# Minibinder side chains at the surface of a MarR family regulator

The target was a DNA-binding MarR family transcriptional regulator from Eubacteriales, possibly a single domain of it.

Target sequence: MKLIKWISVTDRYNKIHLDRMLAPFGLNSSQHMYVLRICEVPGITQDQFNSLFYINPSNITRSVAALEKMGYLERRPNEKDKRTCCLYPTEKAKAAYQPLRQICEDWNRRITGGLTEEERAQFMRLLEKVGEAAVEQNRLELEELNSAKEE

Starting minibinder: SDNAEKRASLLNQLKQLAIMINLTIKRIKRLKKRMKKNGDDSAAAKQELKDLKQQAKDLIKFAKVVAKEAKKAQ

Structure prediction before any mutation:
């Protein structure tokens, strides 16, 4: 109970804050990470997004289309794999990069402000381990369910 | 209608950006006043001031991009 509760509370209030702070950019809390990552890795494929952020492909497709319409990215064909597109930041995205990073870093610092630097670093390592385990456990559960259906 | 809606959305974003910039400038002014009053010349205070000034600059740069985009949508 306590683990699920505090993850849920943290996520809910992160989203409330981000929706407010991202509105001047025409973005919501589900979109800013795409802009940040595309700026960091120009040419990243939609497929690589799924791997990096643990987001299913349909949500990625919808977010990419919205961001392209808003002028934050350009899609180009992936010459090596026609199943996916390469994503490039526009000048608008590049200009948004530092303010968006600062919004996230400010918030992260404020909500971890009761921790020492060592505690913050350890918390981040442990949170990442738990997050990766949640992804892997869900993958294993889906595989088991699919095997049961085929039988 | 498409350009008119796009321009209106961009102008609204500019209004919100102006508010955010103004709030950042107010934070700069408050910090400078506090540092002077308390004689606070610490590395932490200096770094906070530097970060706020850079934040204001970055927001102004982005606002210029949005303003240019709004002009093109006329």
């Amino acid at each position: 109970m306590k683990l699920i509760k505090w993850i849920s509370v943290t996520d809910r209030y992160n989203k409330i804050h981000l929706d407010r702070m991202l509105a001047p950019f025409g973005l919501n809390s589900s979109q800013h990470m795409y802009v940040l990552r595309i700026c960091e890795v120009p040419g990243i494929t939609q497929d690589q997004f799924n791997s990096l952020f643990y987001i299913n492909p349909s949500n990625i497709t919808r977010s990419v289309a919205a961001l392209e319409k808003m002028g934050y990215l350009e899609r180009r064909p992936n010459e090596k794999d026609k199943r996916t597109c390469c994503l490039y930041p526009t000048e608008k995205a590049k200009a948004a990069y530092q303010p968006l990073r600062q919004i996230c870093e400010d918030w992260n610092r404020r909500i971890t402000g009761g921790l020492t630097e060592e505690e913050r670093a350890q918390f981040m390592r442990l949170l990442e381990k738990v997050g990766e385990a949640a992804v892997e456990q869900n993958r294993l559960e889906l595989e088991e369910l699919n095997s049961a259906k085929e039988e | 209608s498409d350009n008119a809606e796009k321009r209106a959305s961009l102008l609204n974003q500019l209004k919100q950006l102006a508010i955010m910039i103004n709030l950042t400038i107010k934070r700069i002014k408050r910090l400078k006043k506090r540092m002077k009053k308390n004689g606070d010349d610490s590395a932490a205070a200096k770094q906070e001031l530097k970060d706020l000034k850079q934040q204001a600059k970055d927001l102004i740069k982005f606002a210029k991009v949005v303003a240019k985009e709004a002009k093109k949508a006329q």

All structures and binding outcomes here are computer predictions, not measurements.

## The edges of the two binder helices

The first design, D58F, was predicted to be binding-neutral. Asp58, on the binder's second helix, rested against the target's Pro99, and phenylalanine reached Gln98 as well. Nearby contacts shifted both ways, with the binder's Gln55 gaining Pro99 and its Leu59 losing it, so the changes may have cancelled out. The starting sequence remained the baseline.

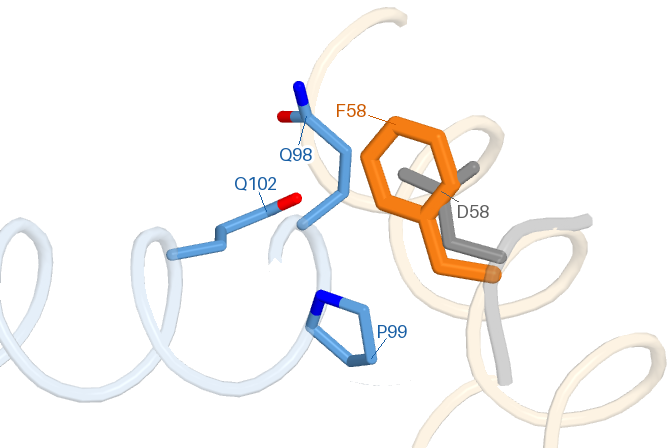
D58F beside target Gln98, Pro99 and Gln102, with the old side chain gray, the new one orange and target residues blue. Throughout, dashed lines are the polar contacts of just the one model drawn; some don't hold up in repeat predictions, and the text doesn't count them.

The predicted effect of R27A was that binding got neither stronger nor weaker. Arg27, on the first helix, only grazed the target's Asp106, and alanine made no lasting contact. Despite their opposite charges, the pair apparently contributed little. The baseline kept its arginine.

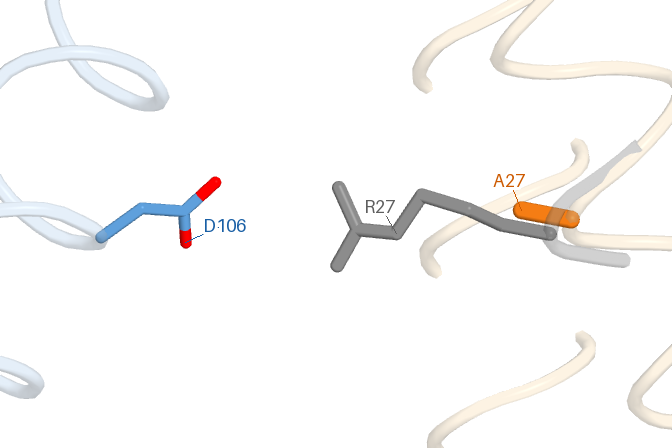
R27A and the target's Asp106.

## The Pro24 patch and the neighboring Phe25 surface

M20G appeared strongly detrimental to predicted binding and was dropped. Met20, on the first helix, lay against the target's Met21 and Pro24, whereas glycine held on to nothing. The binder's Gln16 also lost the target's Ala23. Stripping away a hydrophobic side chain probably left this patch uncovered, and glycine may have loosened the helix too.

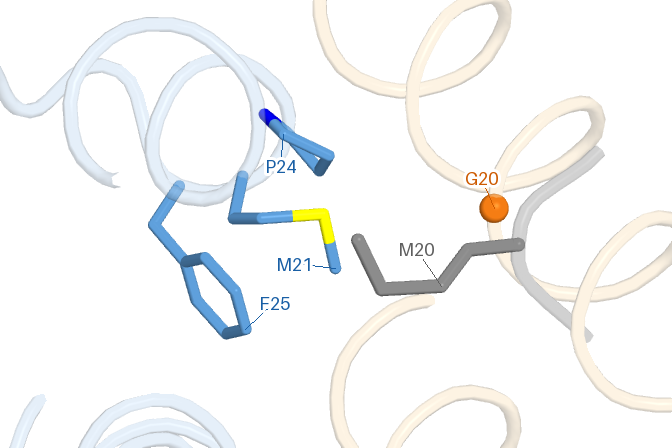
M20G with target Met21, Pro24 and Phe25.

F62K was a large predicted loss for binding. Phe62, on the second helix, nestled among the target's Phe25, Tyr72, Lys92, Ala95 and Ala96. With lysine, the binder could not be placed reliably, so there were no new contacts to compare. A positive charge presumably suited this mostly nonpolar site poorly, especially beside Lys92. Phe62 stayed.

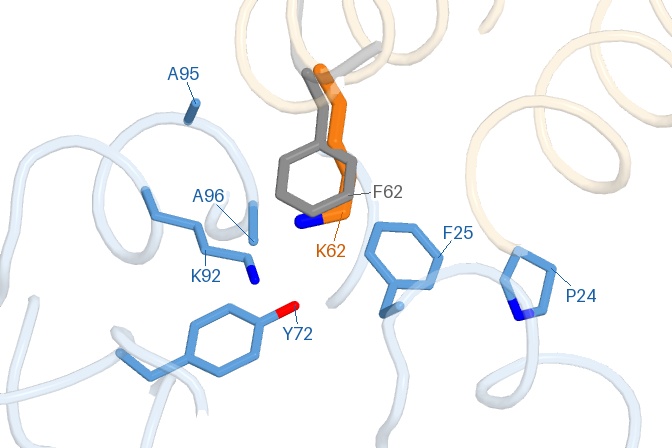
F62K laid onto the earlier design's pose, among target Pro24, Phe25, Tyr72, Lys92, Ala95 and Ala96.

With L17H, the predicted effect was weaker binding, so Leu17 was retained. This first-helix leucine touched the target's Pro24. Histidine kept that contact and added a hydrogen bond to the proline's backbone, but the binder's Leu59 lost Pro99 and its Glu69 no longer packed against Lys92. The binder's Arg27 also came near the target's like-charged Arg110. The extra bond apparently could not make up for a poorer overall fit.

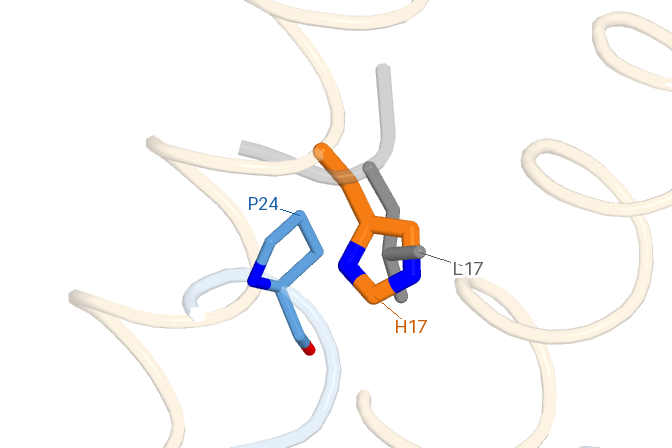
L17H against the target's Pro24.

Q16M appeared beneficial to binding in the prediction and became the new baseline. Gln16, on the first helix, sat against the target's Ala23 and Pro24, and methionine touched the same pair, so the contacts alone did not explain the gain. Plausibly, a nonpolar chain matched alanine and proline better than an amide, which pays a price for leaving water.

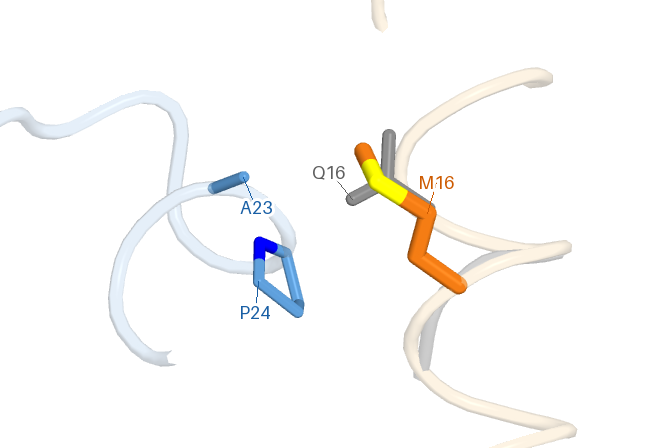
Q16M alongside target Ala23 and Pro24.

## Around Lys92 and the loop at Gly26

V65A was a predicted loss for binding and was not kept. Val65, on the second helix, leaned on the target's Lys92, while alanine merely brushed Ala95. The binder's Met20 also lost the target's Met21. Lysine has a long hydrocarbon stem that makes a useful packing surface, and alanine was probably too short to reach it.

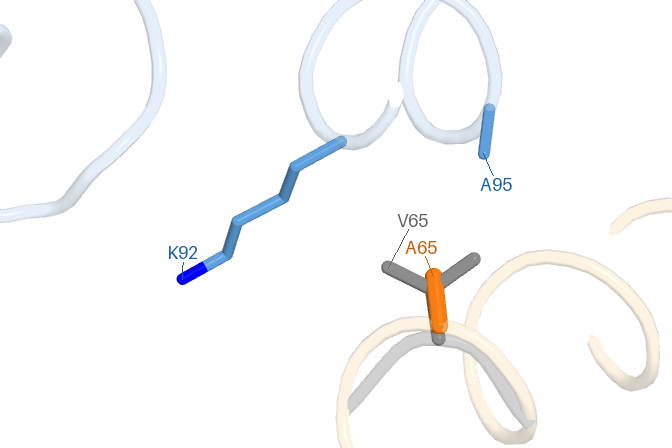
V65A near target Lys92 and Ala95.

Q13R was expected to make binding much weaker. In this baseline, Gln13 on the first helix touched the target's Pro24 and Gly26 and hydrogen-bonded to the Gly26 backbone. Arginine kept the packing and bonded to the Phe25 backbone instead, but it brought a positive charge close to the target's Lys92. That repulsion was the likeliest cause, although the binder's Met20 again lost Met21. The design was set aside.

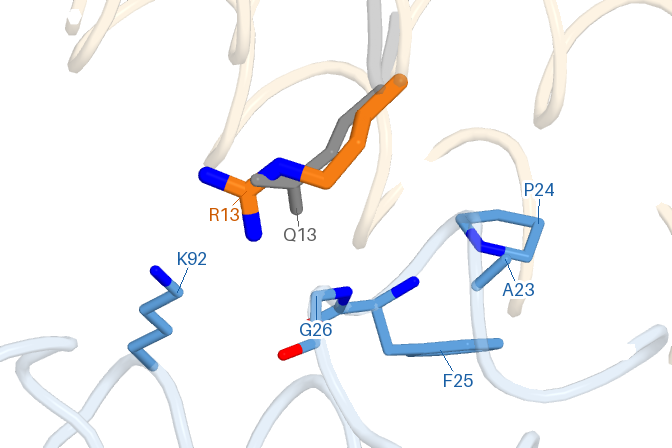
Q13R with target Ala23, Pro24, Phe25, Gly26 and Lys92.

Q13M appeared inconsequential for predicted binding, leaving Gln13 in place. Methionine gave up the hydrogen bond and spread over the target's Pro24, Phe25 and Gly26. Packing could apparently stand in for that bond. Since this long, uncharged side chain was tolerated, arginine's trouble looked more like a matter of charge than of length.

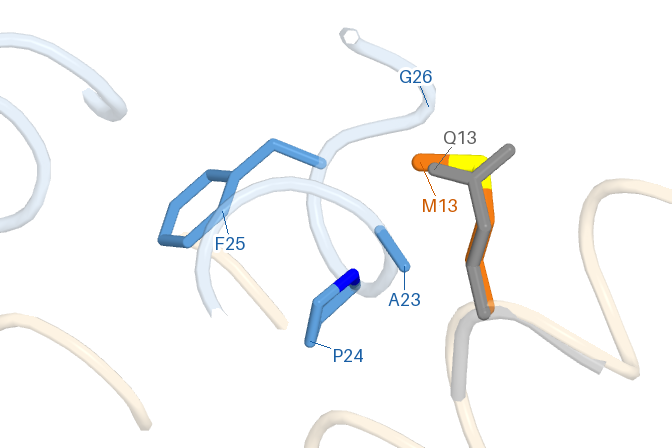
Q13M with target Ala23, Pro24, Phe25 and Gly26.

## The target helix around Pro99

Q55F was a predicted gain for binding and joined Q16M in the baseline. Gln55, on the second helix, had touched only the target's Gln102, whereas phenylalanine covered Pro99, Gln102 and Ile103. The broad ring probably helped by burying the nonpolar proline and isoleucine surfaces. Elsewhere, the binder's Leu59 switched from Pro99 to Phe25, and its Gln13 traded the Gly26 hydrogen bond for bonds to the Pro24 and Phe25 backbone.

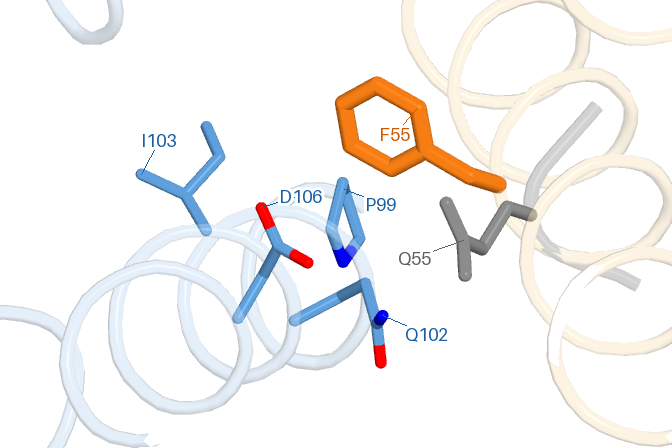
Q55F beside target Pro99, Gln102, Ile103 and Asp106.

The modelled effect of D58W was no real change in binding, and the baseline stood. Where Asp58 met only the target's Pro99, tryptophan added Gln98 and Gln102. As with phenylalanine at this position, more contact brought no clear benefit, perhaps because the added partners were polar glutamines that offered little hydrophobic surface.

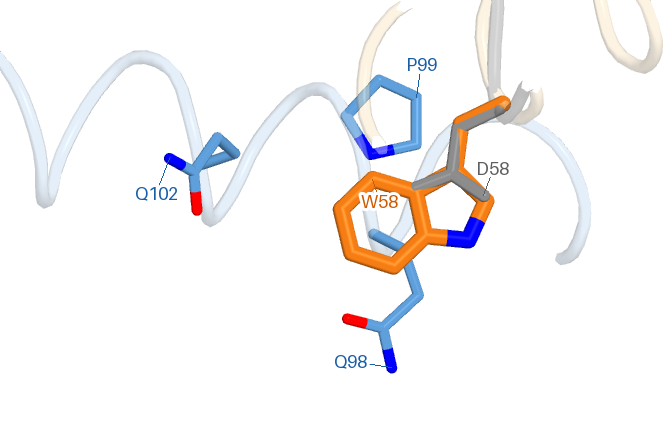
D58W next to target Gln98, Pro99 and Gln102.

## Between Phe25 and Lys92

Q13M, now on the baseline containing Phe55, again appeared inconsequential for computed binding and was not adopted. This time methionine displaced hydrogen bonds to the backbone of the target's Pro24 and Phe25, and it packed on those residues and Gly26. Polar bonding and nonpolar packing once more seemed to be an even trade.

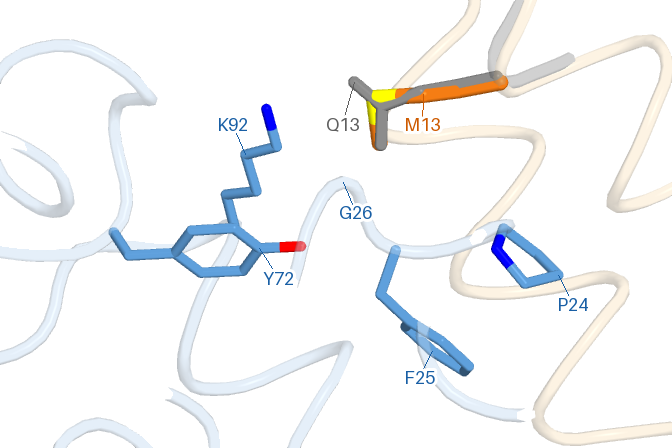
Q13M among target Pro24, Phe25, Gly26, Tyr72 and Lys92.

F62I was a major loss for predicted binding, so Phe62 remained. Isoleucine still touched the target's Phe25, Lys92, Ala95 and Ala96 but missed Tyr72, and the binder's Gln13 lost its backbone hydrogen bonds. Taken with the lysine result, this suggested that the site needed the reach and flat shape of an aromatic ring, and that hydrophobicity alone was not enough.

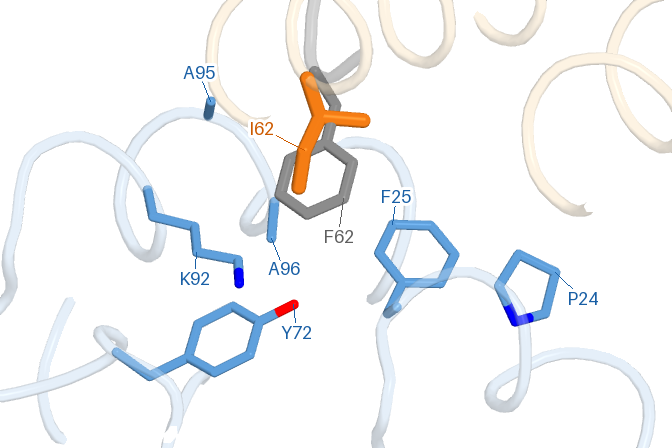
F62I among target Pro24, Phe25, Tyr72, Lys92, Ala95 and Ala96.

The expected effect of V65K was that binding got weaker, and the baseline kept Val65. Lysine packed on the target's Ala95 in place of Lys92, possibly steered away by the like charge. Both replacements at this position had given up the Lys92 contact, which pointed to that packing as valine's contribution.

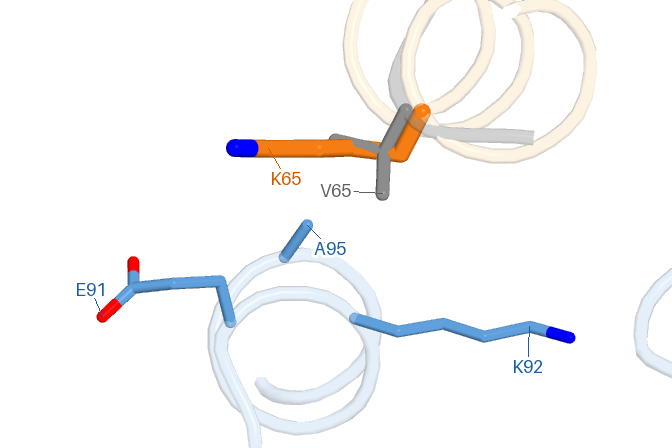
V65K near target Glu91, Lys92 and Ala95.

## Ile103 and the charged borders

F55L appeared detrimental to predicted binding and was not carried forward. Leucine held the target's Pro99 and Gln102 but fell short of Ile103. The binder's Met20 picked up Ile103, and the backbone of its Asp51 bonded to Gln102, yet these additions apparently did not replace the coverage of the ring.

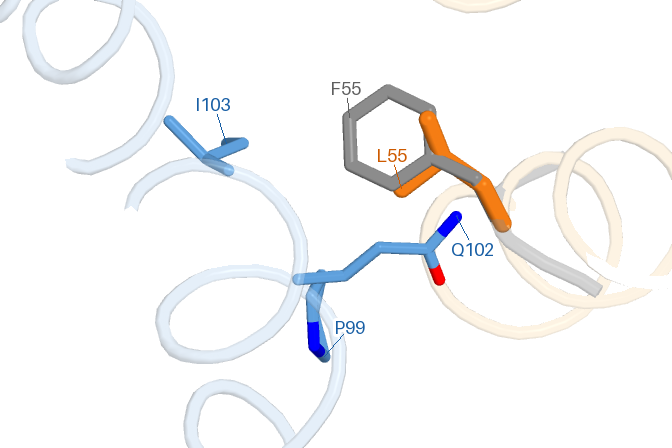
F55L with target Pro99, Gln102 and Ile103.

D51S was binding-neutral in the prediction, so Asp51 stayed. This second-helix aspartate formed a salt bridge with the target's Arg109, while serine only skimmed Gln102. The bridge was evidently dispensable, perhaps because it lay at the edge of the interface, where water competes for both charges.

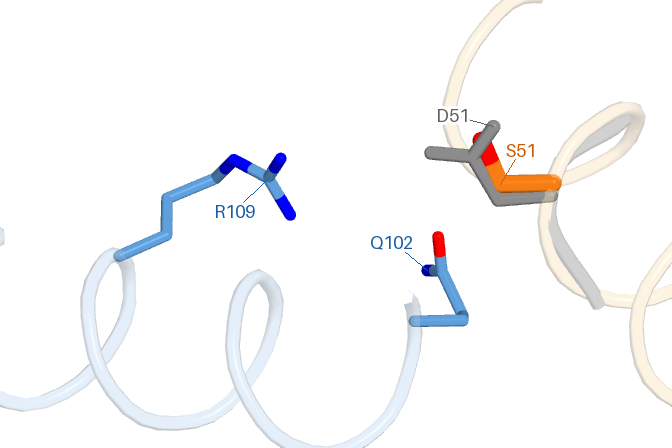
D51S near target Gln102 and Arg109.

With E69K, binding was expected to get far weaker, and the baseline was unchanged. Glu69, on the second helix, both packed against the target's Lys92 and formed a salt bridge with it. Lysine kept the packing but lost the bridge, likely turning attraction into repulsion. Because this replacement reversed the charge, it did not show how much the bridge alone was worth.

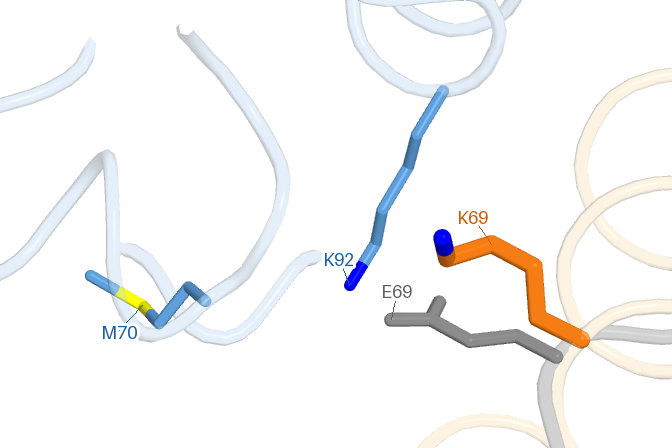
E69K beside target Met70 and Lys92.

F55S appeared detrimental to modelled binding and was discarded. Serine lost the target's Pro99 and Ile103 and hardly reached Gln102. The binder's Leu59 left Phe25, and its Gln13 returned to bonding with the Gly26 backbone. This reversal suggested that the ring had helped seat the wider interface as well as covering its own patch.

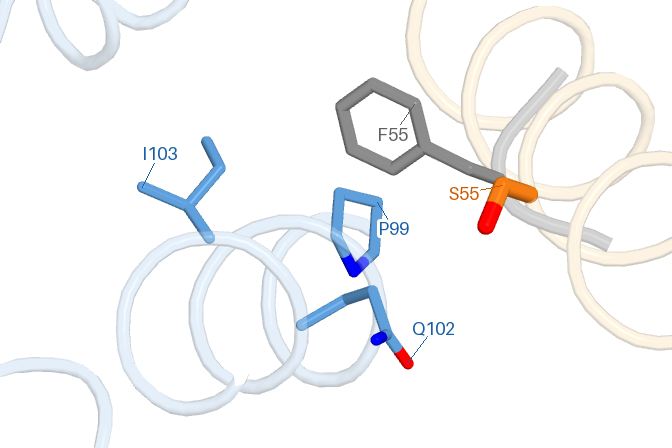
F55S with target Pro99, Gln102 and Ile103.

## What the target wants from a binder

The best design combined Q16M and Q55F. It was predicted to bind far better than the starting sequence, and its interface was modelled with confidence.

Final minibinder: SDNAEKRASLLNQLKMLAIMINLTIKRIKRLKKRMKKNGDDSAAAKQELKDLKQFAKDLIKFAKVVAKEAKKAQ

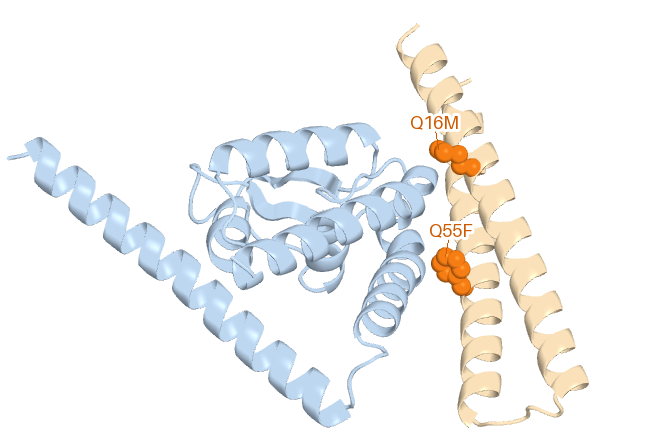
The final complex, with the target pale blue, the binder pale orange and the side chains changed from the start as orange spheres.

The predictions favored nonpolar side chains from the binder's first helix over the target's Met21, Ala23 and Pro24, supplied by Met16, Leu17 and Met20. On the second helix they favored two aromatic rings: Phe62 in the site lined by Phe25, Tyr72, Lys92, Ala95 and Ala96, and Phe55 across Pro99, Gln102 and Ile103. The target's Lys92 was best met by valine at binder position 65 for packing and glutamate at 69 for its charge.

Binder position 13 accepted either glutamine or methionine. There was little to gain from bigger rings at 58, and little to lose by removing the charges at 27 or 51.

The main thing to avoid was positive charge near the target's Lys92, which lowered predicted binding at binder positions 13, 62, 65 and 69. The predictions also went against histidine at 17, against trimming the side chains at 20 or 65, and against giving up either phenylalanine, even for another hydrophobic residue.